# Changes to a minibinder against a DegV family protein

The starting design was a 91-residue minibinder that set one helix and several strands against its target, a DegV family protein from unclassified Chloroflexota. Nothing was measured: all structures and outcomes here were computed.

Target: MVKIVTDSVSDIPPEVASELDITVIPLNVHFGTETYRDGIDLSRTEFYEKLQSSSVLPKTSSAPPALFAEVFGQLAETTGEIFAVFLSHKFSTTWEVARQGIELMKSKCRVEVIDSTLAAMGQGLLVIEMARLASSGASLDRLKNDVAGVISRIQVRATLDTLKYLAMGGRAYRQGTGVPSISPEDKSYPGYQRW

Starting design: MYKLKIIKLPIRVTLKDPDSDDDDDDIVYDFTILLPYIDSLDSSYISTVLLAIENVEKILEELAELTGFKVEIEFEIEDEDGVIVKRKIKN

In silico complex, binder last:
Amino acid sequence: MVKIVTDSVSDIPPEVASELDITVIPLNVHFGTETYRDGIDLSRTEFYEKLQSSSVLPKTSSAPPALFAEVFGQLAETTGEIFAVFLSHKFSTTWEVARQGIELMKSKCRVEVIDSTLAAMGQGLLVIEMARLASSGASLDRLKNDVAGVISRIQVRATLDTLKYLAMGGRAYRQGTGVPSISPEDKSYPGYQRW
Amino acid sequence: MYKLKIIKLPIRVTLKDPDSDDDDDDIVYDFTILLPYIDSLDSSYISTVLLAIENVEKILEELAELTGFKVEIEFEIEDEDGVIVKRKIKN
């Protein structure tokens, strides 16, 4: 009924994606001029080898708008409703590019594009729960209405916020003295004890 | 059955005062990012690690701009078997 679409950052196991009829669109991984499709063209071993040896750090990019239009168009042959959940806009333009893909579609289909505000395992859990609702017969309008609540329940401060939070909570010190410039007594560590 | 595992990303940020030649004046921040993943795919968590690395680069740029200091970042990627990758970046 409602078809579920997400990107490869969701880290959903392929067997779960197949079982729940989730369509996964790969992001591109760039090592300089070399481009790989996430989850398709690189093994874990190859990724680490390239990360260690490459003169440049890798970058990600969204799939092009034409790929979104193609994927949505193919799904639109069997459904009138698509619920698409993508990684946080703070990491990628993917959800904006997906909207450009909708503008390129020739078929009449409702496509709802959701900025999950999540990534990785948090995004994956959101997508899986929404896919289970869809497979049990939930409409697109119901999924739209429920998604914010599901995000709230998954509320792990997302990967970006976690990075900033851990950076603020780390120790700082002047090299050579060994004495941290941030200490428990200094209280410059904002609100950390208030989980 | 799926196994929940954690990738550790230890990070060291060094701020170097351009007006000092003494490494003892460097300011160092140490922290570790924990990246949970499900060990069910050969390629799982690659995109998560990539996003973390891109965010580290963004932190470097923001700190350099805010402080006027030279910024160096060292990071490692560590799984259950030990250190896999060790890299250094600087502005």
């Amino acid at each position: 009924m409602v078809k579920i679409v997400t990107d490869s950052v969701s880290d959903i196991p392929p067997e779960v994606a197949s079982e729940l009829d989730i369509t996964v669109i790969p992001l591109n991984v760039h090592f300089g001029t070399e481009t790989y499709r996430d989850g398709i063209d690189l093994s874990r071993t190859e990724f680490y080898e390239k990360l260690q040896s490459s003169s440049v750090l890798p970058k990600t990019s969204s799939a092009p708008p034409a790929l979104f239009a193609e994927v949505f168009g193919q799904l639109a042959e069997t459904t009138g409703e698509i619920f698409a959940v993508f990684l946080s806009h703070k990491f990628s333009t993917t959800w904006e590019v997906a909207r450009q893909g909708i503008e390129l579609m020739k078929s009449k289909c409702r496509v709802e594009v959701i900025d999950s505000t999540l990534a990785a395992m948090g995004q994956g859990l959101l997508v899986i729960e929404m896919a289970r609702l869809a497979s049990s017969g939930a409409s697109l309008d119901r999924l739209k209405n429920d998604v914010a609540g599901v995000i709230s329940r998954i509320q792990v401060r997302a990967t970006l916020d976690t990075l900033k939070y851990l950076a603020m909570g780390g120790r700082a010190y002047r090299q050579g003295t060994g004495v941290p410039s941030i200490s428990p007594e200094d209280k410059s560590y904002p609100g950390y004890q208030r989980w | 059955m799926y196994k929940l595992k954690i990738i550790k990303l230890p990070i060291r940020v060094t701020l170097k005062d351009p007006d000092s030649d003494d490494d003892d004046d460097d300011i160092v921040y140490d922290f570790t990012i924990l990246l949970p993943y499900i060990d069910s795919l050969d390629s799982s968590y690659i995109s998560t690690v990539l996003l973390a690395i891109e965010n580290v680069e963004k932190i470097l740029e923001e700190l350099a701009e805010l402080t006027g200091f030279k910024v160096e970042i060292e990071f490692e990627i560590e799984d259950e078997d030990g250190v896999i990758v060790k890299r250094k970046i600087k502005n």

Binder helix residues Ile46, Val49 and Leu50 gathered around target Phe47. Just before the helix, binder Asp39 and Asp42 engaged target Arg44. Farther out, binder Tyr2 rested near target Pro13, and the last strand ran past target Tyr48 and Leu51. This served as the first working design.

## Val28Leu

Binder Val28, in the second strand, lay against target Tyr173 and shared a backbone hydrogen bond with it. The Val28Leu variant was predicted to keep about the affinity of the working design and was not adopted. Leucine preserved both contacts and also reached target Gln175. A backbone bond probably depended little on which aliphatic side chain stood there.

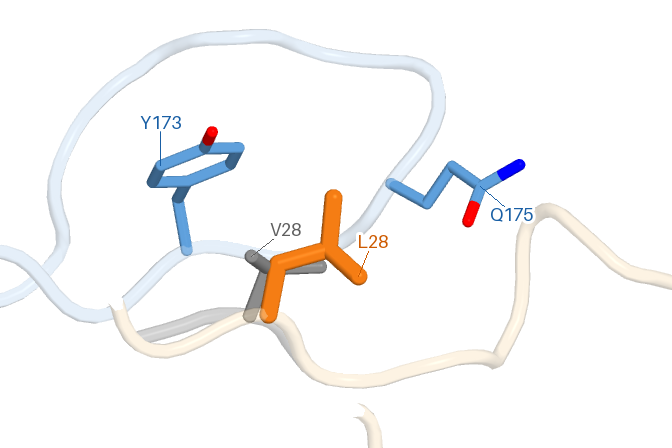
Val28Leu beside target Tyr173 and Gln175, with the old side chain gray, the new one orange and target residues blue. In every panel, a dashed line is a polar contact in that particular model; the text goes by what most predictions agree on, which may be fewer bonds.

## Val49Ala and Glu57Leu

In the binder helix, Val49 touched target Phe47, while Glu57 met target Leu57 and formed a salt bridge with target Lys59. For the double variant, computed affinity held steady, and the working design stayed. Alanine made no stable contact, and leucine kept only the contact with target Leu57. Neither lost interaction seemed essential, though the changes could have offset each other.

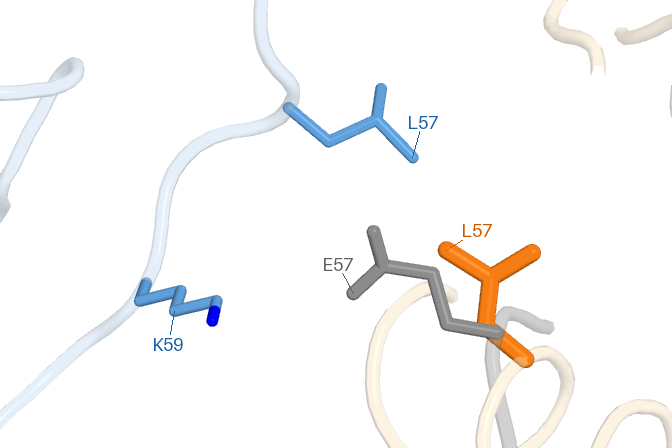
Binder Glu57Leu with target Leu57 and Lys59.

## Leu41Asn

Binder Leu41, in the loop before the helix, touched target Pro14 and hydrogen-bonded through its backbone to target Arg44. When Leu41Asn was applied, binding was predicted to strengthen, and this became the working design. Asparagine kept both interactions, so its own contacts did not explain the gain. Elsewhere, binder Leu34 reached target Tyr165. A small polar residue may simply have suited the loop better.

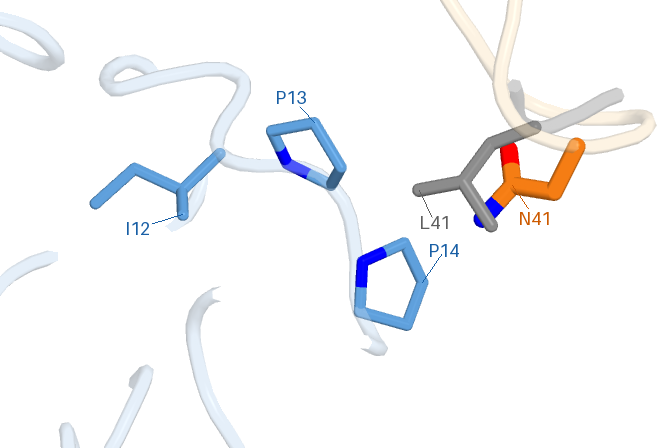
Leu41Asn with target Ile12, Pro13 and Pro14.

## Val49Ala and Arg87Gln

Binder Val49 rested on target Phe47, and Arg87, in the last strand, hydrogen-bonded to the backbone of target Leu51 and Ser54. The variant was predicted to lose affinity and was dropped. Its placement on the target was too uncertain to assign contacts. The earlier tolerance of Val49Ala cast suspicion on Arg87Gln, but this design did not separate them.

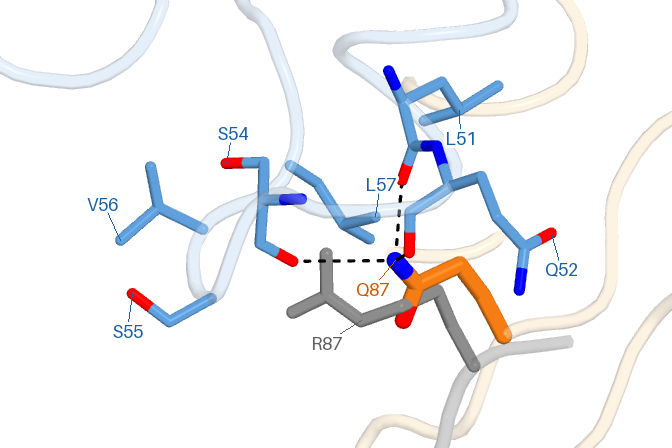
Arg87Gln with target Leu51, Gln52, Ser54 and Leu57.

## Val49Ile

Binder Val49, next to target Phe47, was enlarged by one carbon. For the Val49Ile variant, modelled affinity declined, so valine stayed. Isoleucine touched both Phe47 and Tyr48 of the target, while binder Asn41 lost target Pro14. The extra bulk may have disturbed how the helix and its preceding loop were seated.

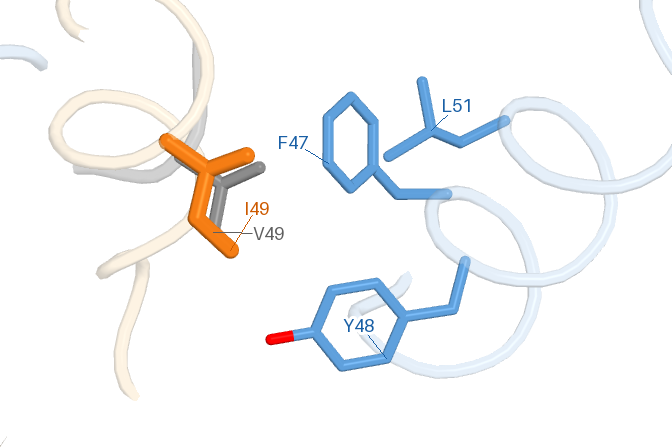
Val49Ile with target Phe47, Tyr48 and Leu51.

## Leu4Ile and Asp25Asn

Binder Leu4, in the first strand, lay on target Met121, and loop residue Asp25 grazed target Arg174. With both changes applied, binding was expected to persist roughly unchanged, and neither was kept. Isoleucine still met Met121, while asparagine had no lasting partner. Exchanging similar hydrophobic residues and removing a marginal charge apparently mattered little.

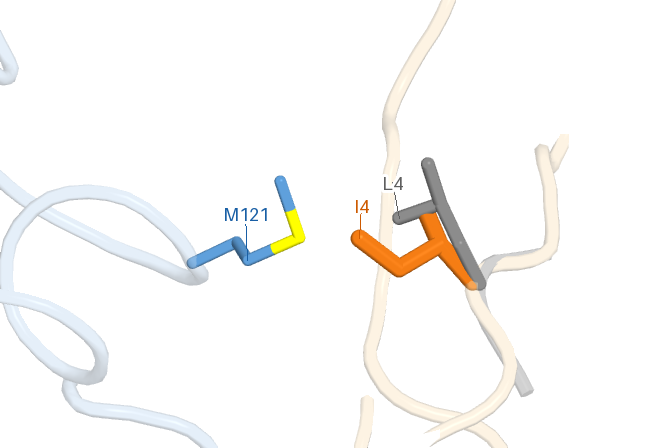
Leu4Ile with target Met121, the old binder overlaid on the new pose.

## Tyr29Leu and Asn55Met

Binder Tyr29, in the second strand, touched target Ala172, and helix residue Asn55 only brushed target Phe91. The variant was predicted to gain a great deal of affinity and became the working design. Leucine kept the Ala172 contact, methionine settled against Phe91, and the backbone of binder Ile38 gained a hydrogen bond to target Asp11. A flexible nonpolar side chain on an aromatic ring was a plausible benefit, although neither change was tested alone.

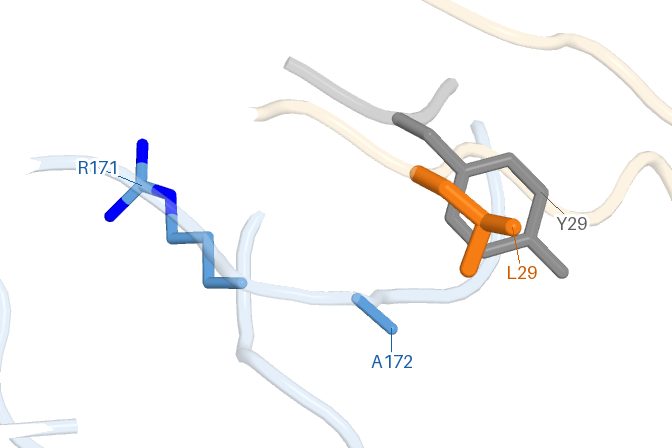
Tyr29Leu with target Arg171 and Ala172.

## Ile27Glu, Ser43Gln and Tyr45Ser

Binder Ile27, in the second strand, skimmed target Tyr173 and Arg174. In the loop before the helix, Ser43 hydrogen-bonded to target Asp38 and Tyr45 leaned on target Arg44. For the triple variant, predicted affinity improved, and all three changes were carried forward.

The binder shifted. Its Gln43 lay along target Gly39, Ile40 and Leu42, bonding to the backbone of the latter two, and its Ser45 hydrogen-bonded to target Tyr48. Binder Asp42 and Ser44 gained backbone bonds to target Arg44. Glu27 found no steady partner, and hydrogen bonds to target Tyr173 through Gln175 were lost. A better anchored loop probably outweighed those losses.

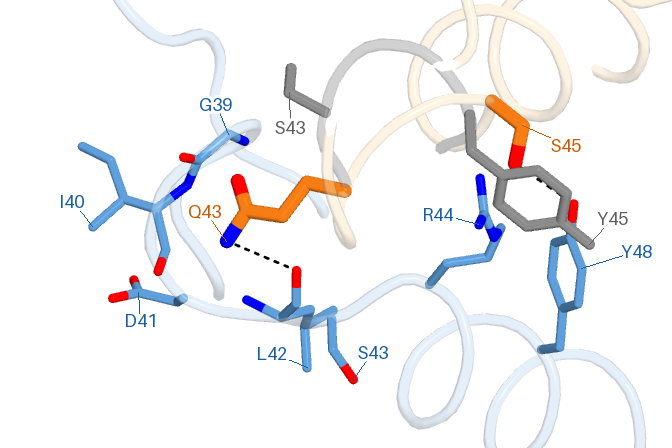
Ser43Gln and Tyr45Ser with target Gly39 through Arg44 and Tyr48.

## Glu54Pro

Binder Glu54, in the helix, now rested against target Phe91. When Glu54Pro was applied, binding was predicted to weaken, and the change was discarded. Proline still touched Phe91, but binder Gln43 no longer nestled against target Leu42. Lacking a backbone amide hydrogen, proline may have strained the helix.

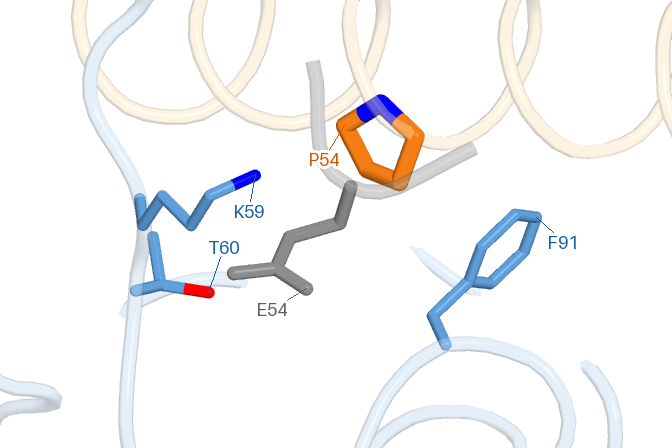
Glu54Pro with target Lys59, Thr60 and Phe91.

## Tyr2Ile and Ile46Glu

Binder Tyr2, near the chain's start, covered target Pro13, Glu15 and Val16 and hydrogen-bonded to Glu15. Helix residue Ile46 sat among target Leu42, Arg44 and Phe47. The variant was predicted to lose much affinity and was rejected.

In a shifted pose, Ile2 made no stable contact. Glu46 still touched Phe47 but lay close to the similarly charged target Asp38, and the bonds from binder Asp39 and Asp42 to Arg44 broke. Charge repulsion and lost nonpolar contact could both have contributed.

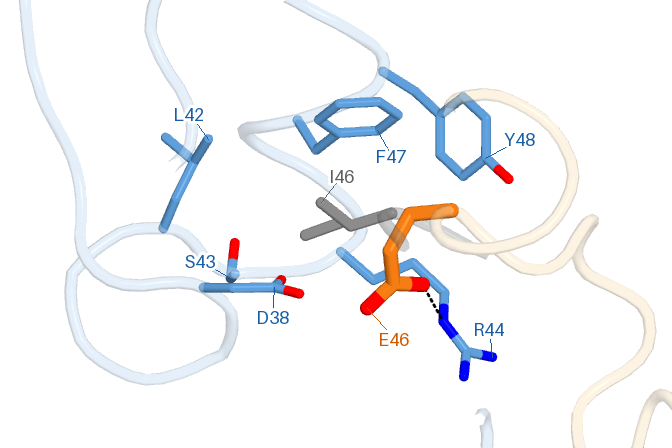
Ile46Glu with target Asp38, Leu42, Arg44, Phe47 and Tyr48.

## Tyr37Trp, Glu54Asn and Lys58Gly

Binder Tyr37, in the second strand, grazed target Asp11 and Arg44. In the helix, Glu54 touched target Phe91 and Lys58 brushed target Lys90 and Trp195. For this variant, computed affinity fell sharply, and the working design stayed.

Trp37 made only glancing contacts, Asn54 kept Phe91, and Gly58 had no steady partner. The binder moved, drawing its Ile38 and Ser40 off target Pro13. Asparagine and glycine both favor helices poorly and tryptophan adds bulk, so any of the three might have been responsible.

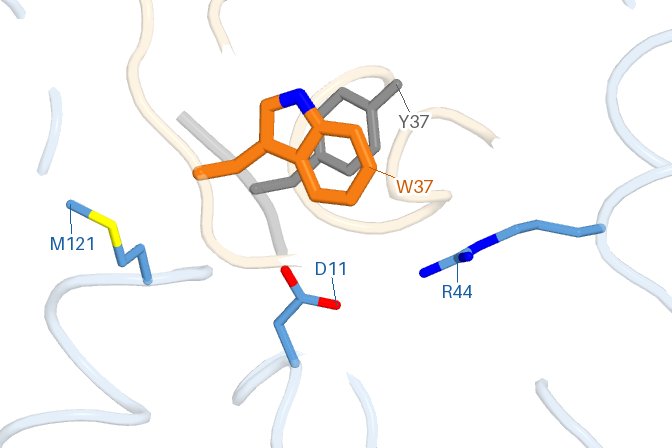
Tyr37Trp with target Asp11, Arg44 and Met121.

## Tyr2Lys and Tyr37His

Binder Tyr2 lay across target Pro13, Glu15 and Val16, while Tyr37 lightly met target Asp11 and Arg44. When both were replaced, binding was expected to weaken greatly, and the pair was dropped. Lys2 formed a salt bridge with Glu15 but left Pro13 and Val16, and His37 remained marginal. Binder Asp42 and Gln43 also lost bonds to the target backbone. The new charge pair apparently could not offset these losses, though the share due to His37 was unknown.

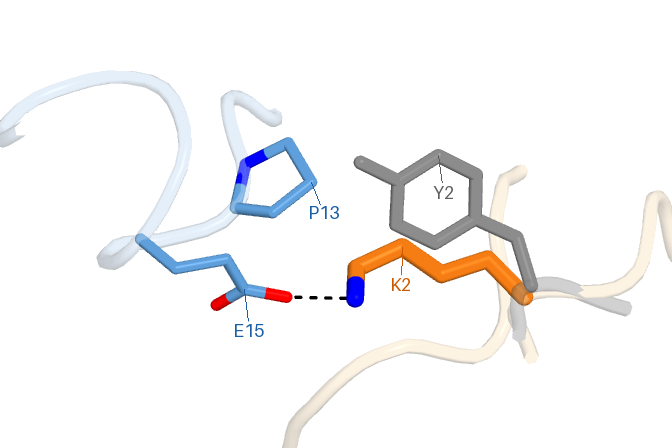
Tyr2Lys with target Pro13 and Glu15, the old binder overlaid on the new pose.

## Arg87Gly

Binder Arg87 bonded to the backbone of target Leu51 and Ser54 and rested on target Leu57. The Arg87Gly variant was predicted to lose affinity, so arginine stayed. Glycine made no lasting contact, and the other contacts were unchanged. This suggested that the long side chain was useful, although glycine may also have loosened the strand.

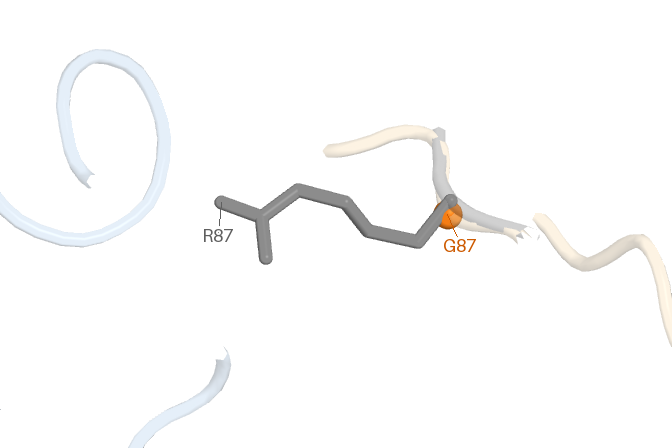
Arg87Gly, the old binder overlaid on the new pose, with no target residue near enough to draw.

## Tyr2Met and Ile33Met

Binder Tyr2 covered the patch around target Pro13, whereas Ile33, in the second strand, had no regular target contact. For the double variant, modelled affinity held steady, and it was not adopted. Met2 still covered target Pro13, Glu15 and Val16 without the hydrogen bond, and Met33 stayed off the interface. Covering the patch therefore seemed more important than the tyrosine hydroxyl.

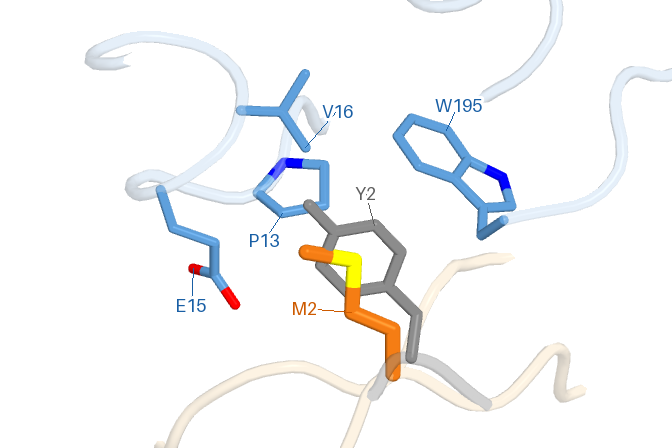
Tyr2Met with target Pro13, Glu15, Val16 and Trp195, the old binder overlaid on the new pose.

## Phe31Glu, Asn41Met and Asp79Ile

Binder Phe31, in the second strand, had no stable target contact by this stage. In the binder's loops, Asn41 skimmed target Pro14 and Arg44, and Asp79 grazed target Tyr48. With all three changes applied, binding was predicted to weaken severely, and none was kept.

Glu31 brushed target Thr162, Met41 had no steady partner, and Ile79 lay on target Tyr48 and Gln52. The binder shifted, and its Asp39 and Asp42 lost their bonds to Arg44. The changed residues' own contacts explained little; the fold or loop shape may have suffered.

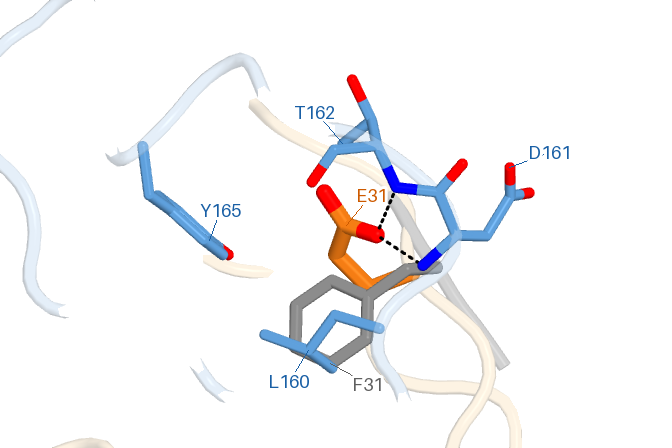
Phe31Glu with target Leu160, Asp161, Thr162 and Tyr165, the old binder overlaid on the new pose.

## Ile46His and Ile59Leu

Binder Ile46 fitted among target Leu42, Arg44 and Phe47, while Ile59, farther along the helix, had no consistent target partner. The variant was predicted to lose affinity heavily and was rejected. His46 hydrogen-bonded to target Asp38 and touched Arg44, Phe47 and Tyr48, but left Leu42. Leu59 remained out of contact. The pose moved, again breaking the bonds from binder Asp39 and Asp42 to Arg44. As with glutamate, a polar replacement for Ile46 was the likely cause, though neither was tested alone.

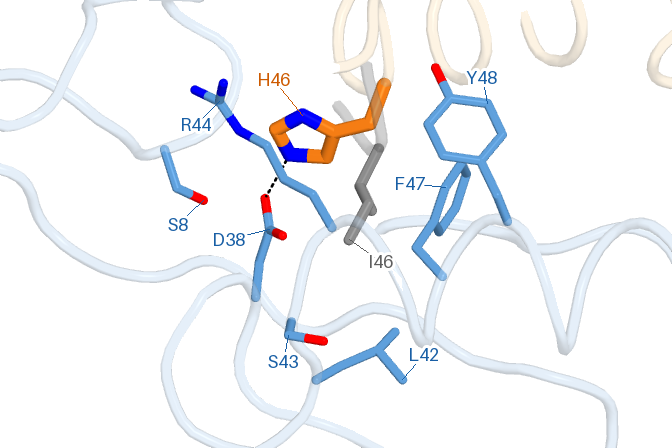
Ile46His with target Asp38, Leu42, Arg44, Phe47 and Tyr48.

## The resulting design

The best design carried Ile27Glu, Tyr29Leu, Leu41Asn, Ser43Gln, Tyr45Ser and Asn55Met. It was predicted to bind far better than the start, with a confidently modelled interface.

Final sequence: MYKLKIIKLPIRVTLKDPDSDDDDDDEVLDFTILLPYIDSNDQSSISTVLLAIEMVEKILEELAELTGFKVEIEFEIEDEDGVIVKRKIKN

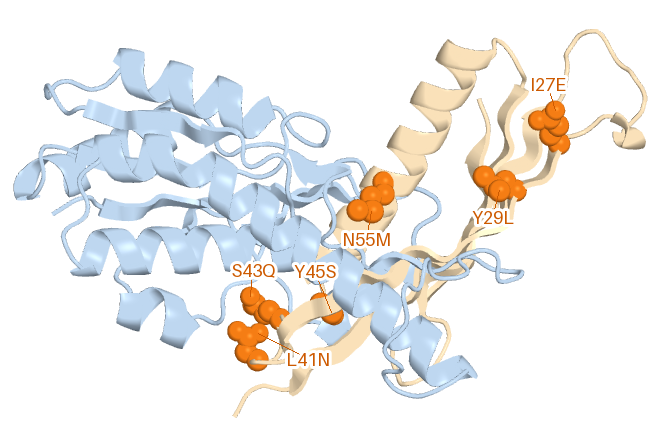
The whole final complex, with the target pale blue, the binder pale orange and side chains that differ from the start as orange spheres.

## What this target wants from a binder

The predictions favored a helix with a nonpolar face: binder Ile46, Val49 and Leu50 around target Phe47, and binder Leu51 and Met55 on target Phe91. Ahead of the helix they favored a polar loop, with Asn41, a Gln43 long enough to reach the target backbone, and Ser45 bonded to target Tyr48. Binder Asp39 and Asp42 held target Arg44, and every large predicted loss included the breaking of Asp42's backbone bond to it.

At the edges, they favored arginine at binder position 87 and a side chain such as tyrosine or methionine at position 2, able to cover target Pro13 and Val16. Binder contacts near target Tyr173 appeared dispensable.

They disfavored isoleucine at binder position 49, proline at 54 and glycine at 87. On the less certain evidence of combined changes, they also disfavored polar residues at 46 and lysine or isoleucine at 2. New contacts brought no predicted benefit in designs where the loop lost its grip on target Arg44.